# Side-chain swaps in a nanobody against the toxin RelE

The site studied on the clostridial toxin RelE posed a mixed chemical problem: a strand bearing aromatic side chains and a lysine lay beside a helix rich in acidic ones. A nanobody had to cover nonpolar surface while accommodating charges of both signs. All structures and binding outcomes described here were computed, and none was measured.

Target sequence: MRWTVKWFPEAVDNLENLDKSERKKVLKAALKLETDPLRYGKPLGEKLGLDLVGLRKINIQRYRLIYLPKEETVFVAVVAVGKREGLRVYKTAAKRIAEYRELTNNELKKLAGLLK

Starting nanobody: QVQLQESGGGLVQPGGSLRLSCAASGFTFSDSNMYWVRQAPEKGLEWVSTISANKNIKYYKDSVKGRFTVSRDNAKNTLYLQMNSLKPEDAAQYYCAKQKRDDFFIDIYFMENMYRGQGTQVTVSS

This is the structural model for those sequences.
């Protein structure tokens, strides 16, 4: 089964800010998510709060790639890339995923209203 | 046929402002997430900003946050980028863009394959 891997726009910015060698390593790791994103990375869970439930990570030397697998649609969203330095990358990912979930809730509410 | 045409670029001093426009046709503009991307000489294509189809959700690369504002007028099928406090590193060819599949997320392996216009040049010099 082959998963579609796409990126939050802000995660593209994270990638663009890496030097060339680190960017190549991160992209190579992200390609592996096409194959088995539910086994390849590690779940983030309880350690950082409820906003990280469903998120997973890949360790790439000093960097972390944070992603959200959507099993129902065979889809992976890369949420953030950042150095392993305290909780910064995880807090960034939590903020981005919270904003995304707010967007989808608002879109569903508007669609339901239009259909009525 | 998707068609995008950027305008509003020019020469400006550091700290100056420009407003870019993008005329869109050939698709349902109001249903589409839209993007601004840019390319400096001898550099790859760089994401700058995203605005959702419902225009309430706006995203920016970190280096332009607080200086750039994306907006859209769905009645006129027009996308805008207000650029304030311009810096030399903002100098680039700017493109408005649409992904071929209408999706919020960016497919980075096909970023060069987005629909985009011919671009408009922004030059920042003292």
């Amino acid at each position: 089964m082959r998963w579609t891997v796409k990126w939050f726009p802000e995660a593209v910015d994270n990638l663009e800010n890496l030097d060339k060698s680190e960017r190549k390593k991160v992209l190579k790791a992200a390609l592996k998510l096409e194959t088995d994103p539910l086994r390849y990375g590690k779940p983030l869970g309880e350690k950082l709060g409820l906003d990280l439930v469903g998120l997973r990570k890949i360790n790439i030397q000093r960097y972390r790639l944070i992603y959200l697998p959507k099993e129902e649609t065979v889809f992976v969203a890369v949420v953030a890339v950042g150095k392993r330095e305290g909780l910064r990358v995880y807090k960034t990912a939590a903020k981005r995923i919270a904003e995304y979930r707010e967007l989808t809730n608002n879109e569903l509410k508007k669609l339901a209203g239009l259909l009525k | 046929q998707v068609q995008l045409q950027e305008s509003g670029g020019g020469l400006v001093q550091p700290g100056g402002s420009l407003r870019l426009s993008c005329a869109a046709s050939g698709f349902t503009f109001s249903d589409s997430n839209m993007y601004w991307v840019r390319q400096a000489p001898e550099k790859g294509l760089e994401w700058v900003s995203t605005i959702s189809a419902n225009k309430n959700i706006k995203y920016y690369k970190d280096s332009v946050k607080g200086r750039f504002t994306v907006s859209r007028d769905n009645a006129k099928n027009t996308l805008y980028l207000q650029m304030n406090s311009l810096k030399p590193e903002d100098a680039a060819q700017y493109y408005c863009a649409k992904q071929k599949r209408d999706d919020f997320f960016i497919d980075i392996y096909f970023m060069e394959n987005m629909y985009r216009g011919q671009g408009t040049q922004v030059t920042v010099s003292s």

Residues were numbered sequentially along each chain, not by an antibody scheme. Each variant was built on and compared with the current lead, initially the starting nanobody.

## 1. I106F

The CDR3 swap I106F gave a predicted loss in binding. Ile106 had formed a backbone-to-backbone hydrogen bond with target Trp7 and rested against target Pro9 and Val12. The variant could not be placed reliably, perhaps because an aromatic ring was too bulky where the backbones met.

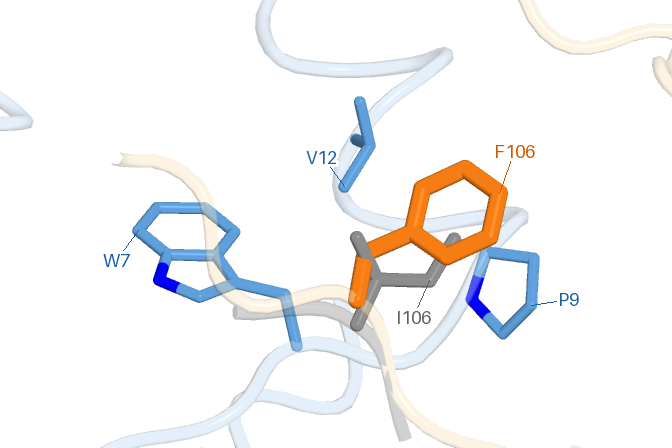
I106F, with the old side chain in gray, the new one in orange, and target Trp7, Pro9 and Val12 in blue. In every panel, a dashed line is a polar contact in that particular model; the text goes by what most predictions agree on, which may be fewer bonds.

## 2. R101I

R101I, also in CDR3, was predicted to boost binding. Arg101 had held a positive charge near target Lys6, whereas Ile101 made no persistent target contact. The benefit therefore probably came from relieving repulsion. This variant became the current lead.

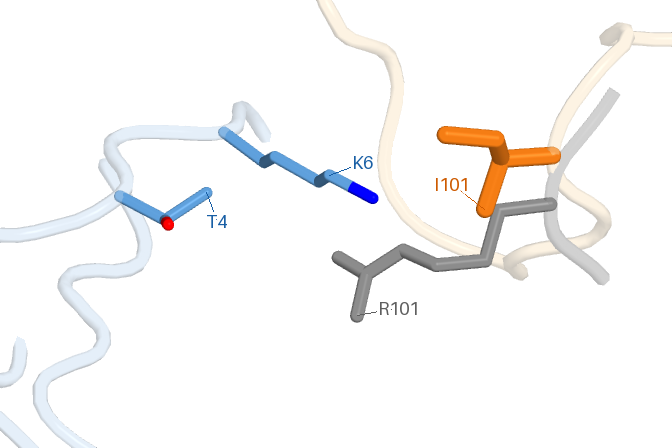
R101I beside target Thr4 and Lys6.

## 3. D103Y/D107Y

The CDR3 pair D103Y/D107Y was predicted to be strongly deleterious. Asp103 had formed a salt bridge with target Lys6, and Asp107 had lain against the same lysine. No dependable binding mode emerged with the tyrosines. Lost charge or added bulk at either position could have been responsible.

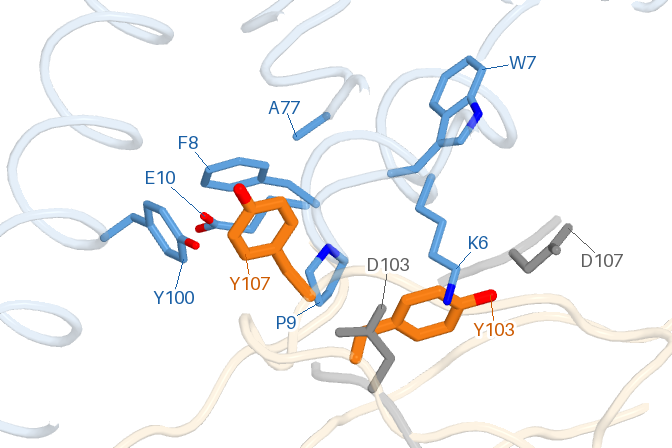
D103Y/D107Y overlaid on the earlier design's pose, with target residues including Lys6, Trp7 and Phe8.

## 4. I108A

With I108A in CDR3, the nanobody was predicted to bind more weakly. Ile108 had contacted target Trp7, and the alanine variant's placement was uncertain. A methyl group probably covered too little of that large aromatic side chain.

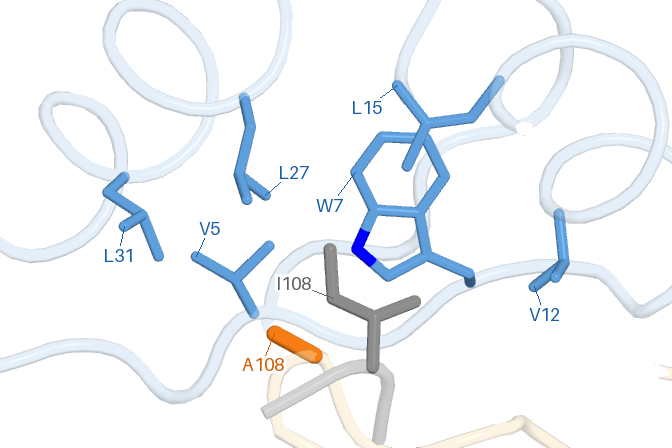
I108A among target Val5, Trp7, Val12, Leu15, Leu27 and Leu31.

## 5. D107I

D107I produced a large predicted loss. It removed the CDR3 carboxylate next to target Lys6, and the complex was no longer modelled with confidence. This single swap suggested that a small acidic residue suited the position, although Asp107 had shown no salt bridge.

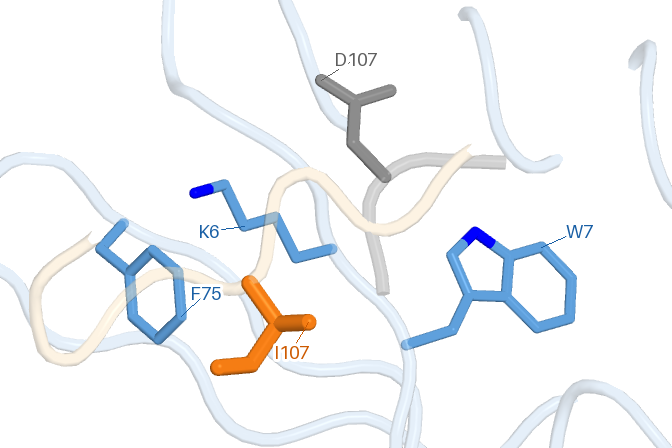
D107I superimposed on the earlier design's pose, near target Lys6, Trp7 and Phe75.

## 6. T50L

The CDR2 swap T50L was predicted to diminish binding sharply. Thr50 had only grazed target Pro9, yet the leucine variant had no well-defined position on the target. The larger side chain may have crowded the proline or disturbed neighboring nanobody residues.

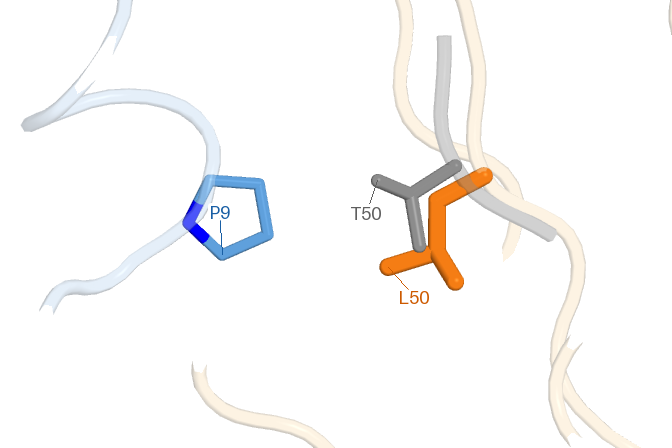
T50L next to target Pro9.

## 7. M111L

M111L, in CDR3, was far inferior by the score. Met111 had made only light contact with target Val12 and Glu16, and leucine yielded no reliable complex. Such marginal contacts did not explain the size of the loss.

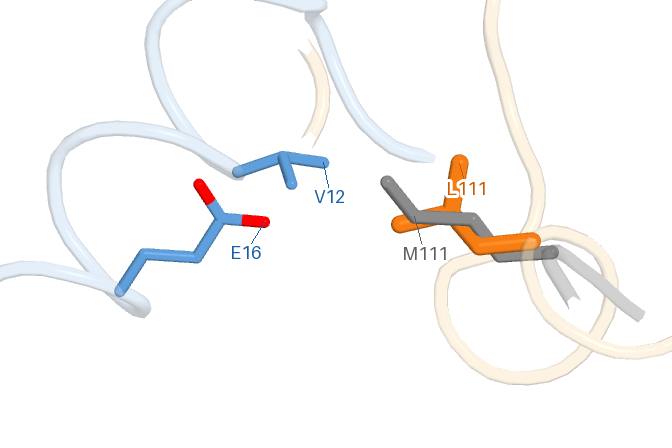
M111L with target Val12 and Glu16.

## 8. I57L/D103G

A large predicted loss followed I57L/D103G. Ile57 in CDR2 had leaned on target Leu103, while the nanobody's Asp103 had paired with target Lys6. The variant's placement was unresolved. Glycine removed the charge and may have loosened CDR3, but its effect could not be separated from that of I57L.

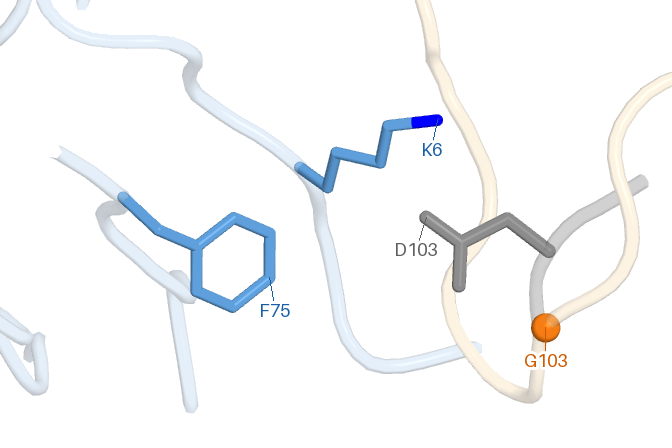
The D103G swap near target Lys6 and Phe75.

## 9. K55N/K100L

The K55N/K100L variant was predicted to bind much more tightly. Neither position 55 in CDR2 nor position 100 in CDR3 touched the target consistently, before or after, so direct contacts offered no explanation. Reduced positive charge or a better-supported loop might have contributed, and neither swap could be credited alone. Both joined R101I in the current lead.

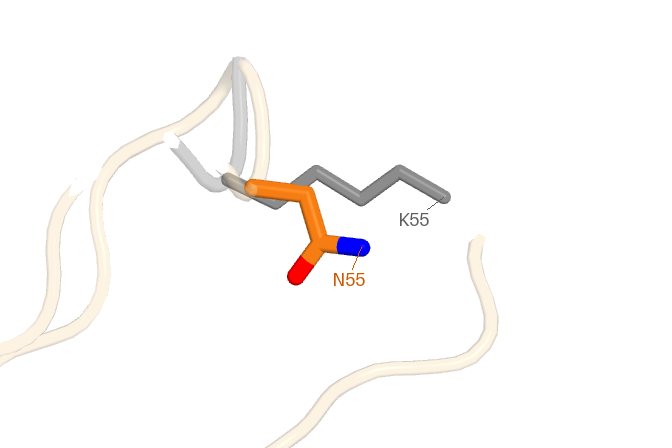
The K55N swap, with no target residue close enough to be drawn.

## 10. Y109K

Y109K in CDR3 was predicted to be beneficial. Tyr109 had sat against target Leu31, whereas Lys109 formed a salt bridge with Glu34 on the target's helical surface. The new ion pair apparently outweighed both the lost packing and the nearby positive charge of target Arg2. The swap was carried forward into the current lead.

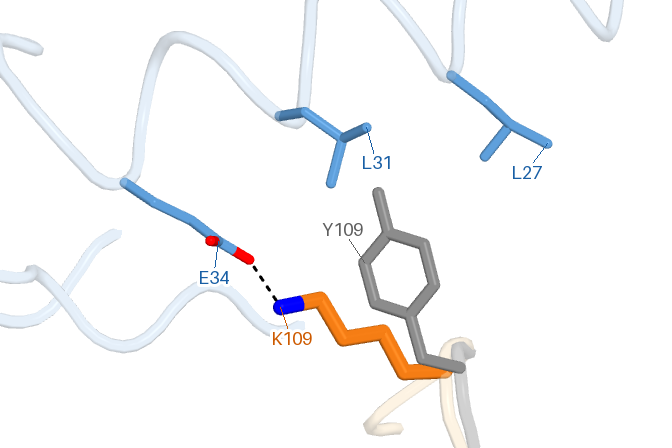
Y109K alongside target Leu27, Leu31 and Glu34.

## 11. I106L/D107R

I106L/D107R was predicted to diminish binding greatly. These CDR3 positions had engaged target Lys6, Trp7, Pro9 and Val12, and no trustworthy arrangement was obtained after the swaps. Repulsion between Arg107 and target Lys6 was plausible, and D107I had already suggested a need for the aspartate, but Leu106 may also have contributed.

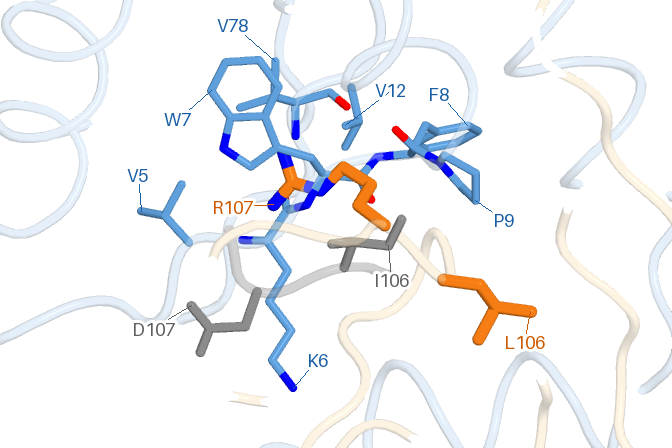
I106L/D107R laid onto the earlier design's pose, with target residues including Lys6, Trp7, Pro9 and Val12.

## 12. D103S/I106L

D103S/I106L was inferior to the current lead by the score. Ser103 still touched target Lys6 but could not form the salt bridge. Leu106 kept the backbone hydrogen bond to target Trp7 and the contact with Val12, while losing that with Pro9. Either the missing ion pair or the altered side-chain branching could have accounted for the decline.

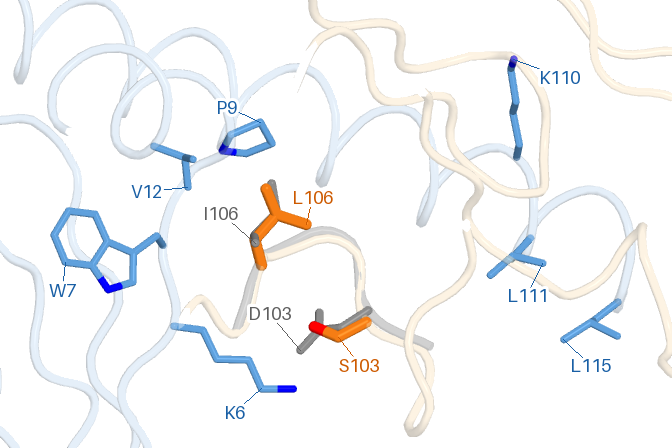
D103S/I106L with nearby target residues, including Lys6, Trp7, Pro9 and Val12.

## 13. A53Q

A53Q in CDR2 was predicted to be neutral. Neither alanine nor glutamine made a lasting target contact, consistent with a position outside the interface. Elsewhere, the nanobody's Lys109 no longer lay close to target Arg2, without evident benefit. The swap was not retained.

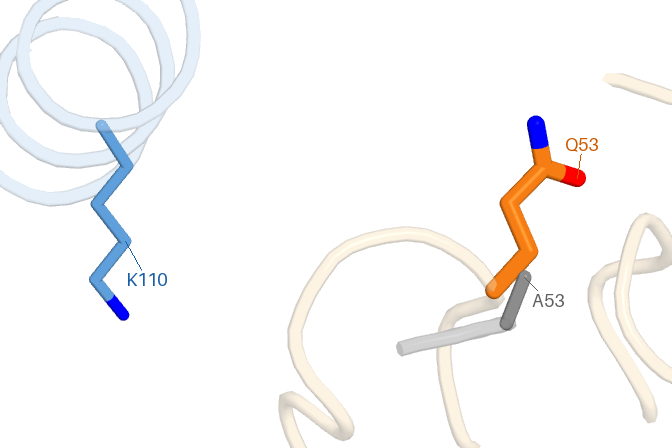
A53Q and target Lys110.

## 14. F105V

With F105V in CDR3, the nanobody was predicted to bind far more weakly. Phe105 had nestled among target Lys6, Trp7, Phe8, Phe75 and Tyr100. Valine preserved the contacts along Lys6 to Phe8 but did not reach Phe75 or Tyr100, and the nanobody's Asp107 also lost contact with target Lys6. The ring thus appeared to span an aromatic patch and help position the adjoining loop.

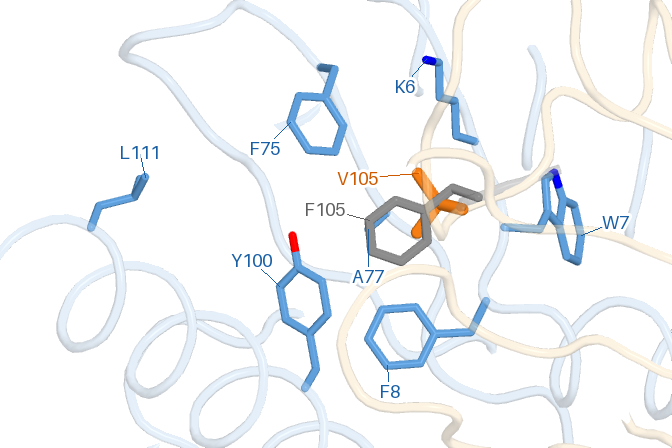
F105V among target residues including Trp7, Phe8, Phe75 and Tyr100.

## 15. F105A

F105A brought a large predicted loss. Alanine removed the ring that had reached target Phe75 and Tyr100 and, unlike valine, left no credible model of the complex. Both swaps pointed to a need for substantial nonpolar bulk at this CDR3 position.

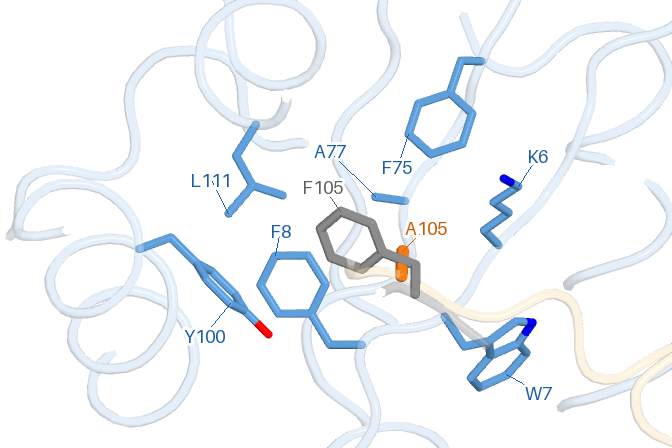
F105A facing target residues including Lys6, Phe8, Phe75 and Tyr100.

## 16. D102F/I106Y

The CDR3 pair D102F/I106Y was predicted to be highly deleterious. Asp102 had lacked a stable target contact, whereas Ile106 had bonded to the backbone of target Trp7 and fitted against Pro9 and Val12. The variant could not be positioned with confidence. Crowding by Tyr106 would have been consistent with I106F, although an effect of Phe102 could not be excluded.

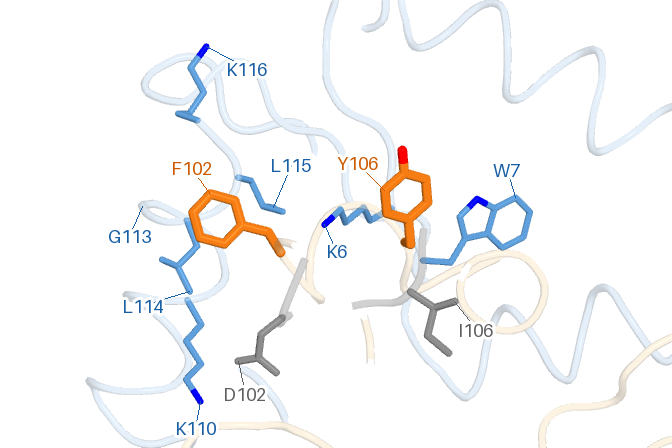
D102F/I106Y overlaid on the earlier design's pose, with target residues including Lys6, Trp7, Lys110 and Leu114.

## The final design and the target's preferences

The best design overall carried K55N/K100L/R101I/Y109K. Its interface was modelled with confidence, and it was predicted to bind far more tightly than the starting nanobody.

Final sequence: QVQLQESGGGLVQPGGSLRLSCAASGFTFSDSNMYWVRQAPEKGLEWVSTISANNNIKYYKDSVKGRFTVSRDNAKNTLYLQMNSLKPEDAAQYYCAKQLIDDFFIDIKFMENMYRGQGTQVTVSS

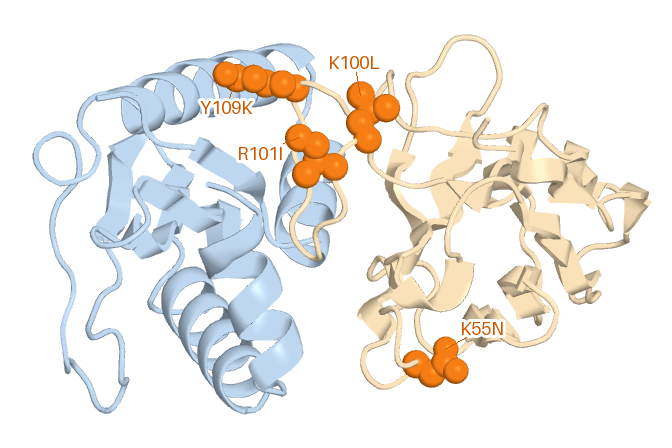
The final complex, with the target in pale blue, the nanobody in pale orange, and side chains that differ from the start as orange spheres.

The predictions favored a CDR3 running along the target's Lys6–Phe8 strand. Its nonpolar core comprised a large aromatic residue at 105, isoleucine at 106 beside the backbone hydrogen bond, and an aliphatic residue larger than alanine at 108. Aspartate was favored at 107 and probably at 103, which was only changed in pairs. An uncharged residue was preferred to arginine at 101, and lysine to tyrosine at 109, opposite target Glu34. Asn55 and Leu100 were favored together, for reasons that remained unclear.

The framework met the target's acidic helix through packing by Trp47 and Tyr59 and salt bridges from Lys61 and Lys65, although these positions were never varied. The predictions argued against positive charge near target Lys6, smaller side chains at nanobody positions 105 and 108, aromatic bulk at 106, and leucine in place of Thr50 or Met111.